The target is S-adenosylmethionine decarboxylase proenzyme from Alphaproteobacteria.

Target sequence: MDLDSKYSKNKYTSLDHFVEENGKIYAGHHYLIDMWNCLYLEDEIKIKDLLMRAAKSAGASVLQVKTHHFGEGQGVSGVAILAESHISIHTWPERSFAAFDIFMCGNTNPELSLDFLTKTFKPKKVDIKKLKRGIIS

Starting minibinder sequence: NEEEKKKLKKEIYDLLLDALTLAGQLKDDEEIDEIYDIIMEIHDEVKEGDNSEEELEKIIKLLEELIKFLEERIEEEKRERRKNQ

This is the structural model for those sequences.
């Protein structure tokens, strides 16, 4: 995908994983994602697997994934710790809602994680805020 | 009988989580990809299937052997890292 290649071209070689893009230097991208009426809201095992795969699809290196299911009929909280920061989720089955955040630095493409999560969780409504963190002006 | 099946399924789900945690610590390769597929096939079968108590007990034993294998692979990767440092 040519667009995905273009995002990869804004890479750097520094050990601190900061990104240079269009003359700006920043730590990484932070996507805040609200998904409504999506799948897997109570499925800890599926969530753990999908977080790992979402991170890998963006080119991130997964160090650890921790999840917790709060009980029958209750939600799941999860975090994938990456060499390039993290992906997290918290679900509210009672509201048919899942909150994700994707924070990625380094040579990654977080758009691919967003695409993967959207295709697999199949929400009826998605709200996304995309932020740059640690901007050096 | 149903109570016992529920207990066995709960044990299986705990083992599946352990297996996923261990697999996630390993470098991706074809064998690890196959292990992920096996884990998720077991998850889907136990969740949707109508397994006997005997079948569930066999799945538990399989998962315990898989976890042991994954633990050995993790130790092997640690030795290889020290060797390359």
């Amino acid at each position: 995908m040519d667009l995905d290649s273009k995002y990869s071209k804004n890479k750097y070689t520094s050990l601190d994983h900061f990104v240079e893009e269009n003359g700006k230097i920043y730590a990484g991208h932070h996507y805040l994602i609200d998904m409504w009426n999506c799948l897997y809201l109570e499925d800890e095992i599926k969530i753990k697997d999908l977080l790992m795969r979402a991170a890998k699809s963006a080119g991130a290196s997964v160090l650890q994934v921790k999840t917790h299911h709060f009980g029958e009929g209750q939600g799941v909280s999860g975090v994938a710790i990456l060499a390039e920061s993290h992906i997290s989720i918290h679900t509210w089955p009672e509201r048919s809602f899942a909150a994700f955040d994707i924070f990625m630095c380094g040579n990654t493409n977080p758009e691919l994680s967003l695409d993967f999560l959207t295709k697999t969780f199949k929400p009826k409504k998605v709200d996304i805020k995309k932020l740059k963190r640690g901007i050096i002006s | 009988n149903e109570e016992e099946k529920k207990k066995l399924k709960k044990e299986i789900y705990d083992l599946l989580l352990d297996a996923l945690t261990l697999a996630g610590q390993l470098k991706d390769d074809e064998e690890i990809d196959e292990i992920y597929d096996i884990i998720m096939e077991i998850h889907d079968e136990v969740k949707e299937g109508d397994n006997s108590e005997e079948e569930l007990e066999k799945i538990i034993k399989l998962l315990e052997e898989l976890i042991k294998f994954l633990e050995e692979r993790i130790e092997e990767e640690k030795r290889e890292r020290r060797k390359n440092q």

All structures here are computed, and so is every verdict on whether a mutation strengthens, weakens or preserves binding; nothing is measured.

## Positions 17 and 28

The binder's Leu17 lies against target Glu44, Ile45 and Lys48, and its loop residue Asp28 forms a salt bridge with target Lys56. What happens with p.Leu17Glu and p.Asp28Tyr?

Predicted binding is about the same, and the starting design remains the parent. Glu17 pairs with target Lys48, while Tyr28 rests against Lys56. Salt bridges appear elsewhere, but binder Leu16, Leu20 and Thr21 lose contacts, so gains and losses may cancel.

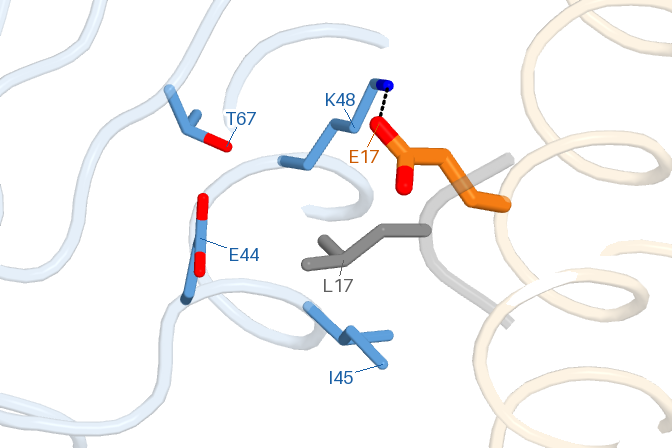
Close-up of p.Leu17Glu with target Glu44, Ile45, Lys48 and Thr67, showing the old side chain in gray, the new one in orange and target residues in blue. Only one of the repeated predictions is pictured each time, with dashes for its possible hydrogen bonds; the discussion ignores those that don't recur across predictions.

## Positions 28 and 44

Binder Asp28 pairs with target Lys56, whereas binder Asp44, in helix 2, only grazes target Lys46. How do p.Asp28Trp and p.Asp44Thr fare?

The pair is predicted to be harmless, but is not kept. Trp28 leans on target Lys56, Thr44 has no lasting contact, and binder Tyr36 loses its hydrogen bond to Lys56. A ring against the lysine's hydrocarbon stem may substitute for the salt bridge.

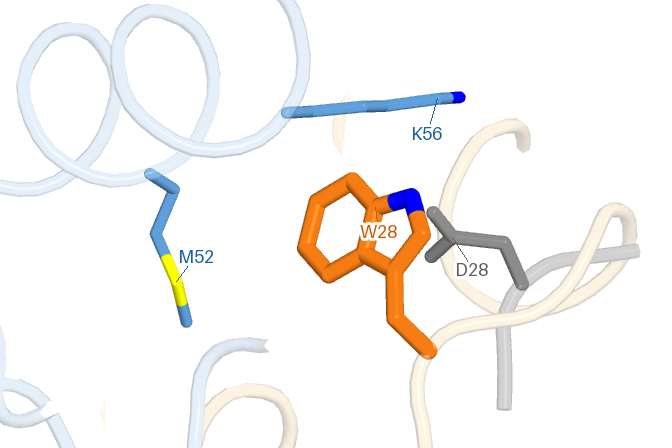
Close-up of p.Asp28Trp with target Met52 and Lys56.

## Positions 31 and 68

Neither Glu31 in the binder's helix 2 nor Lys68 in helix 3 holds on to the target. Do p.Glu31Ala and p.Lys68Glu matter?

Predicted binding is weaker, and the binder cannot be placed reliably on the target. The contacts do not explain this.

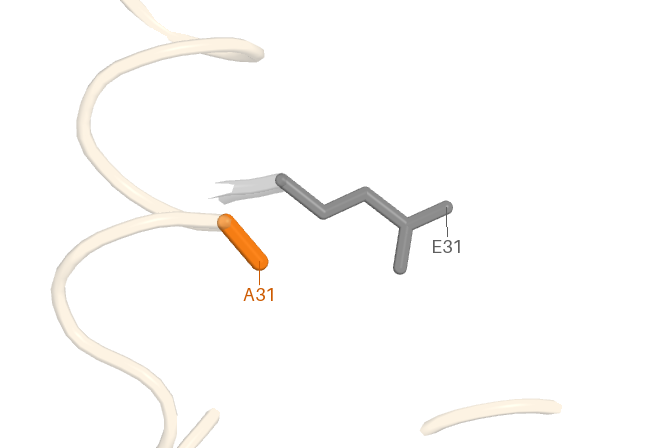
Close-up of p.Glu31Ala, laid onto the parent's pose, with no target residue near enough to draw.

## Positions 16 and 44

Leu16, in the binder's helix 1, touches target Ile45, and binder Asp44 brushes target Lys46. What follows from p.Leu16Phe and p.Asp44Glu?

Together they are predicted to be harmful, leaving the binding arrangement uncertain. A rigid ring may be too bulky beside target Ile45, though the longer acid at 44 could share the blame.

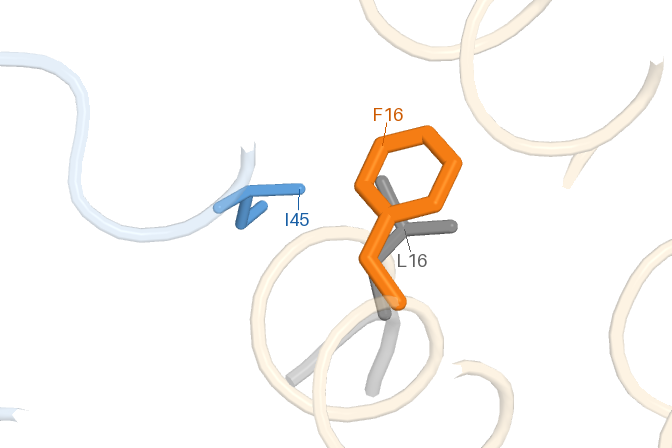
Close-up of p.Leu16Phe with target Ile45.

## Positions 13 and 47

Binder Tyr13 also meets target Ile45, while binder Lys47 forms a salt bridge with target Asp43. What do p.Tyr13Phe and p.Lys47Asn do?

Predicted binding is essentially unchanged, and the parent stays. Phe13 keeps the Ile45 contact, and Asn47 lets go of the target. Apparently neither the tyrosine hydroxyl nor this salt bridge is essential.

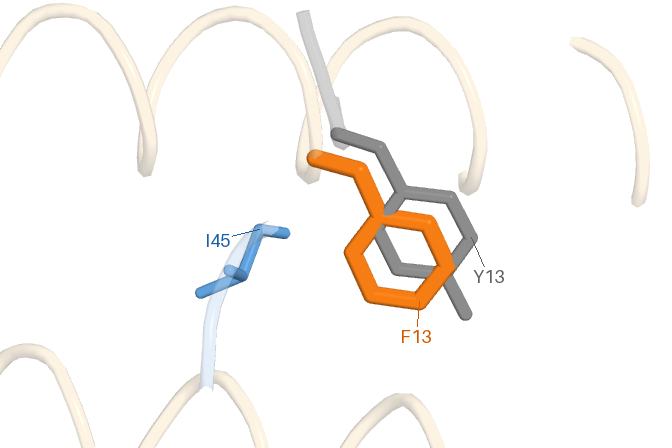
Close-up of p.Tyr13Phe with target Ile45.

## Positions 21 and 28

Binder Thr21 hydrogen-bonds to target Lys48, and binder Asp28 pairs with target Lys56. What is the effect of p.Thr21Trp with p.Asp28Glu?

Predicted binding weakens, and no dependable complex emerges. Position 28 has already accepted larger changes, so suspicion falls on Trp21, which replaces a small hydroxyl-bearing side chain with a bulky ring system.

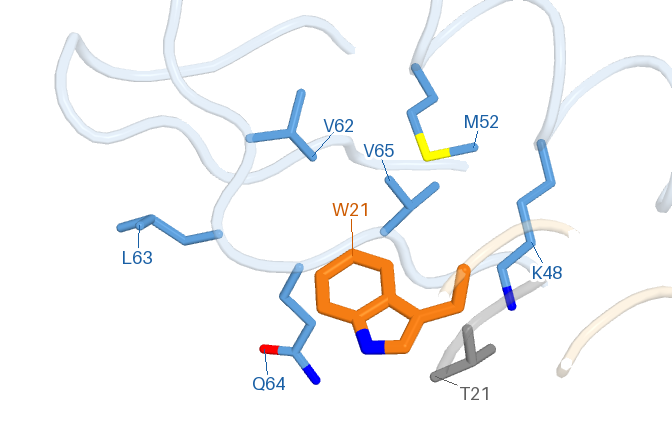
Close-up of p.Thr21Trp with target Lys48, Met52 and Val62 through Val65.

## Positions 16 and 27

Binder Leu16 sits against target Ile45, while Lys27, in the binder's loop, has no regular partner on the target. Where do p.Leu16Ile and p.Lys27Leu lead?

Predicted binding is stronger, and this design becomes the parent. Ile16 still touches target Ile45, and Leu27 makes no lasting target contact. Target Lys56 trades binder Asp28 for salt bridges with Asp29 and Asp33. Binder Tyr36 gains contact with target Asp49, while binder Leu20 loses target Met52. Altered helix packing, or one less positive charge near Lys56, might favor this arrangement, but neither mutation can be credited alone.

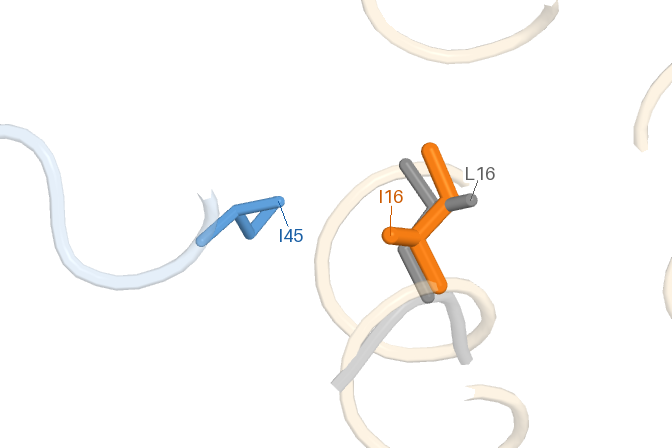
Close-up of p.Leu16Ile with target Ile45.

## Positions 33 and 40

In the binder's helix 2, Asp33 now pairs with target Lys56, and Met40 lies across target Ile45, Lys46 and Asp49. What comes of p.Asp33Gln and p.Met40Leu?

Predicted binding is much weaker, with no trustworthy placement of the binder. Glutamine lacks the charge for a salt bridge, and branched leucine may not follow the surface as flexible methionine does. Either could be responsible.

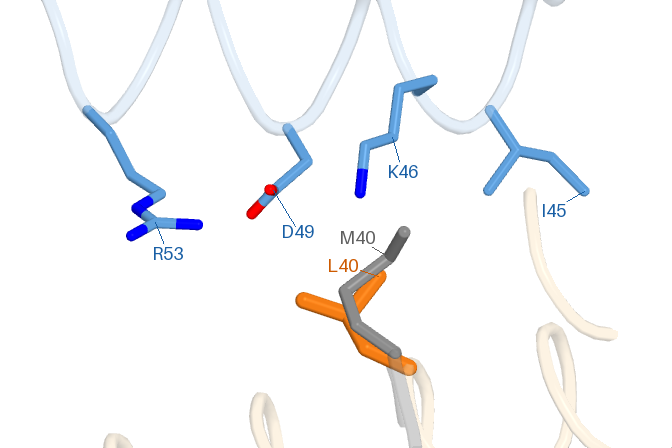
Close-up of p.Met40Leu with target Ile45, Lys46, Asp49 and Arg53.

## Positions 29 and 36

Binder Asp29 also pairs with target Lys56, and binder Tyr36 covers target Asp49 and Met52. How does the interface respond to p.Asp29Ile and p.Tyr36Lys?

The combination is predicted to be very harmful, and the model settles on no convincing complex. Ile29 cannot form the salt bridge, while Lys36 removes a ring and brings positive charge near target Arg53. Both plausibly contribute.

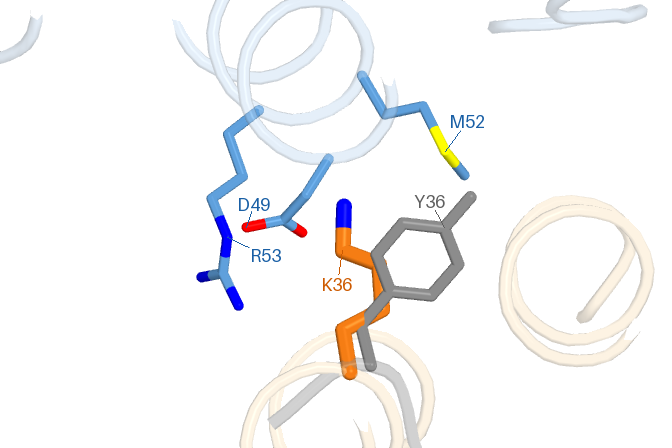
Close-up of p.Tyr36Lys with target Asp49, Met52 and Arg53.

## Positions 17 and 24

In the parent's helix 1, Leu17 contacts target Glu44 and Ile45, and Gly24 just reaches target Met52. What should we expect from p.Leu17Ile and p.Gly24Lys?

Predicted binding falls sharply, and the binder's position becomes unclear. A long, charged side chain may not fit where glycine allows a close approach, although the different branching of Ile17 could also matter.

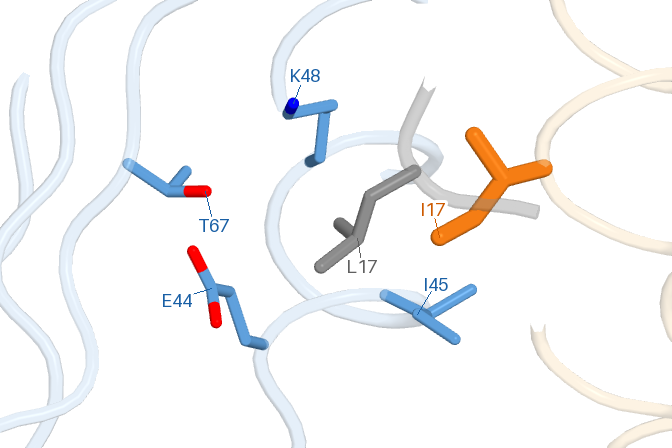
Close-up of p.Leu17Ile with target Glu44, Ile45, Lys48 and Thr67.

## Positions 20 and 36

Binder Leu20 rests on target Lys48, and binder Tyr36 on target Asp49 and Met52. What if p.Leu20Phe accompanies p.Tyr36Glu?

Predicted binding is far weaker, and the docking is unreliable. Phe20 may crowd the interface, while Glu36 gives up the aromatic surface and puts an acid beside target Asp49. With opposite charges at 36 both appearing in poor designs, losing the ring is a plausible common cause.

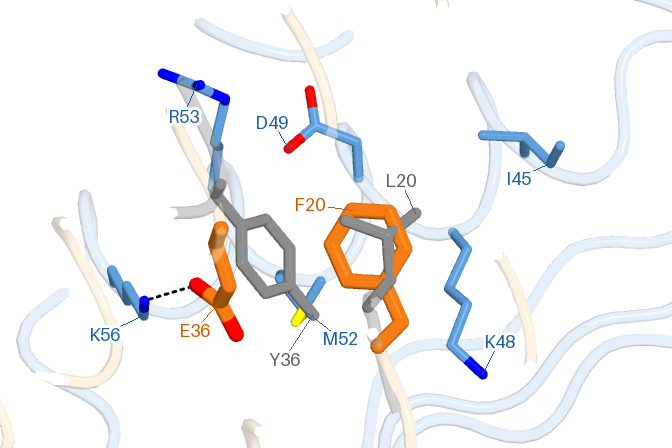
Close-up of p.Leu20Phe and p.Tyr36Glu with target Ile45, Lys48, Asp49, Met52, Arg53 and Lys56.

## Positions 37 and 40

Binder Asp37 forms a salt bridge with target Arg53, a helical turn from where binder Met40 spans target Ile45, Lys46 and Asp49. How do p.Asp37Gln and p.Met40Glu work out?

They are predicted to be strongly harmful, and no credible binding mode remains. Gln37 forfeits the charge pair, and Glu40 would bring negative charge against nonpolar Ile45 and acidic Asp49 on the target. Their effects cannot be separated.

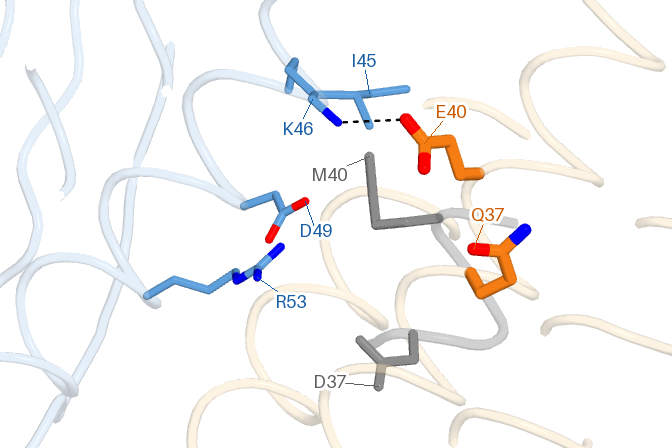
Close-up of p.Met40Glu and p.Asp37Gln with target Ile45, Lys46, Asp49 and Arg53.

## Positions 17 and 36

Binder Leu17 touches target Glu44 and Ile45, and binder Tyr36 touches target Asp49 and Met52. What happens when p.Leu17Ile is paired with p.Tyr36Leu?

Binding is predicted to be weaker, so the parent stands. Ile17 retains only target Ile45, and Leu36 meets Met52 and Arg53 but leaves Asp49. New contacts from binder Leu20 and Ile32 apparently do not compensate. This loss is milder than that of the earlier Ile17 design, suggesting that Lys24 did much of the damage there.

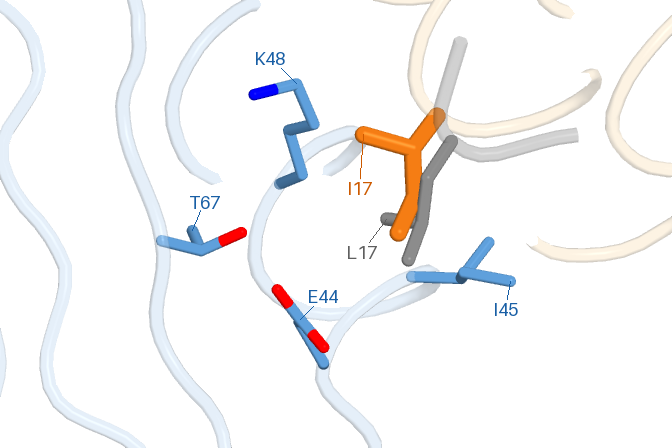
Close-up of p.Leu17Ile with target Glu44, Ile45, Lys48 and Thr67.

## Positions 13 and 23

In the binder's helix 1, Tyr13 lies on target Ile45, and Ala23 has no stable contact with the target. What do p.Tyr13Lys and p.Ala23Leu bring?

Predicted binding is weaker. Lys13 keeps target Ile45 and adds a salt bridge with Glu44, while Leu23 skims Lys56. However, the binder shifts, and target Lys56 returns to binder Asp28, abandoning Asp29 and Asp33. That rearrangement may cost more than the new bridge supplies.

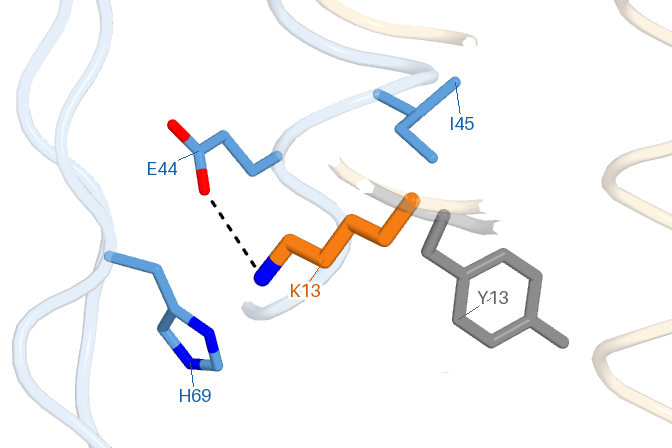
Close-up of p.Tyr13Lys with target Glu44, Ile45 and His69.

## Positions 2 and 43

Glu2, at the start of the binder, does not engage the target, while His43 in helix 2 contacts target Ile45. What results from p.Glu2Met and p.His43Tyr?

Predicted binding is much stronger, making this the new parent. Tyr43 keeps target Ile45 and both lies against and hydrogen-bonds to target Asp43. Its larger ring and hydroxyl seem well suited to adjoining nonpolar and acidic residues. Met2 stays clear of the target, so Tyr43 is the likelier cause, although it is not tested alone.

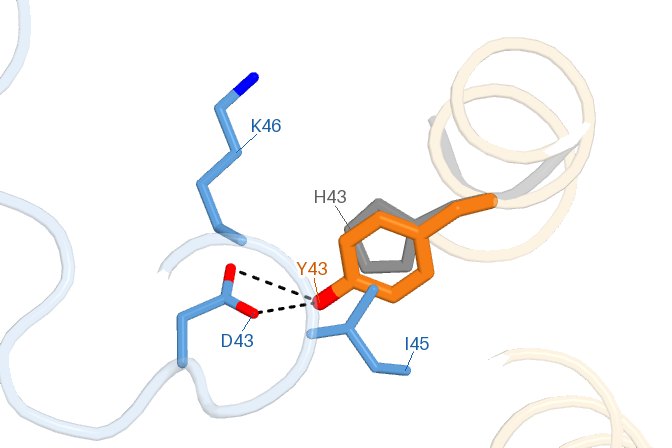
Close-up of p.His43Tyr with target Asp43, Ile45 and Lys46.

## Positions 7 and 56

The binder's Lys7 in helix 1 and Leu56 in helix 3 both lack lasting target contacts. Do p.Lys7Ala and p.Leu56Tyr make a difference?

They are predicted to be harmless, and are not carried forward. Neither new side chain engages the target, which probably explains the tolerance.

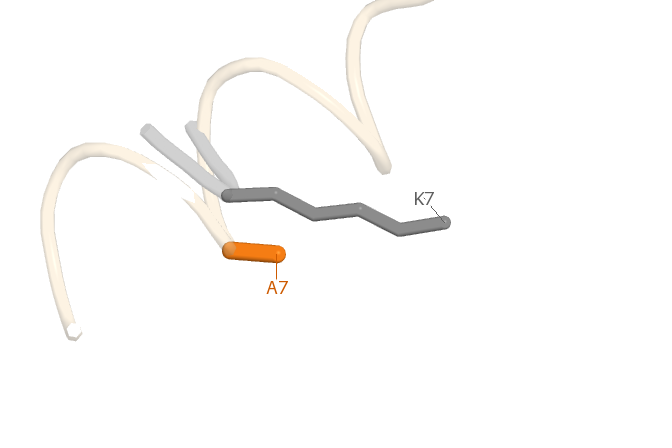
Close-up of p.Lys7Ala, with no target residue near enough to draw.

## Positions 23 and 25

Ala23 and Gln25, near the end of the binder's helix 1, have no consistent target partners. What about p.Ala23Tyr with p.Gln25Lys?

Predicted binding drops steeply. Tyr23 touches target Met52 and hydrogen-bonds to Lys56, and Lys25 grazes target Leu63. Yet binder Asp33 loses Lys56, which now pairs with Asp28, and binder Met40 loses target Lys46. As with Leu23, added bulk may displace more useful contacts.

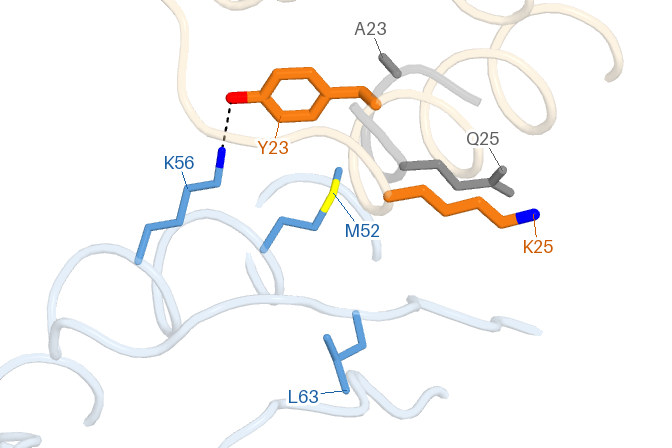
Close-up of p.Ala23Tyr and p.Gln25Lys with target Met52, Lys56 and Leu63.

## Positions 24 and 41

Binder Gly24 lightly touches target Met52 and Val62, while binder Glu41 in helix 2 has no persistent target contact. How do p.Gly24Ala and p.Glu41Gly turn out?

The pair is predicted to be very harmful and is dropped. Ala24 presses on target Met52, and Gly41 remains off the interface. Target Lys56 again exchanges binder Asp33 for Asp28. Even a methyl group at 24 may nudge the binder out of place, though glycine at 41 could also destabilize helix 2.

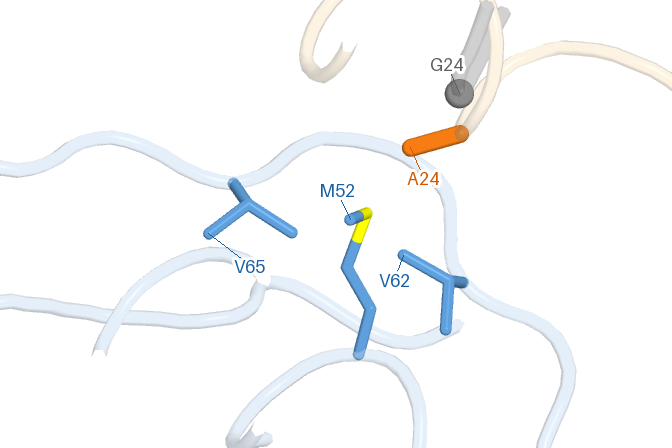
Close-up of p.Gly24Ala with target Met52, Val62 and Val65.

## What this target wants

The best design overall carries p.Glu2Met, p.Leu16Ile, p.Lys27Leu and p.His43Tyr. Its predicted binding is far stronger than that of the start, and its interface is modelled with confidence.

Final sequence: NMEEKKKLKKEIYDLILDALTLAGQLLDDEEIDEIYDIIMEIYDEVKEGDNSEEELEKIIKLLEELIKFLEERIEEEKRERRKNQ

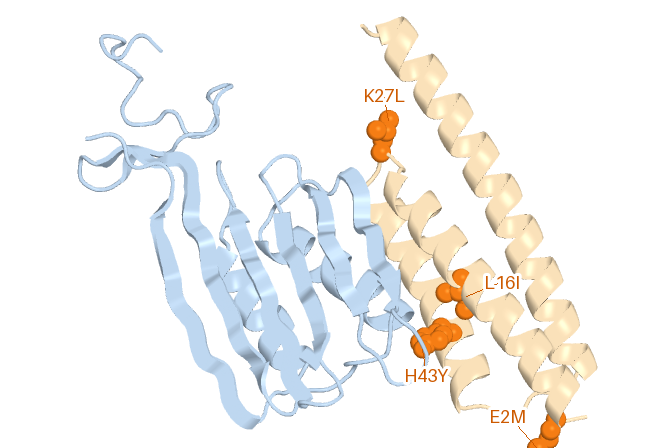
The whole final complex, with the target in pale blue, the binder in pale orange and side chains that differ from the start as orange spheres.

The predictions favor a largely nonpolar cluster around target Ile45, built from binder Tyr13, Ile16, Leu17, Met40 and Tyr43. Phenylalanine appears acceptable at 13, while tyrosine at 43 adds a hydrogen bond to target Asp43. Further along the target helix, they favor binder Leu20 and Thr21 against Lys48, and the ring of binder Tyr36 over Asp49 and Met52.

The target's basic residues appear to want acids: binder Asp29 and Asp33 for Lys56, and Asp37 for Arg53. Binder Asp28 and Lys47 seem more negotiable.

Since mutations come in pairs, the warnings at individual positions are inferences. The predictions argue against large rings at binder positions 16, 20 and 21, against replacing Tyr36 or Met40, and against removing the acids at 29, 33 and 37. Above all, they favor keeping Ala23 and Gly24 small, because new contacts there come with disruption of the salt bridges to target Lys56.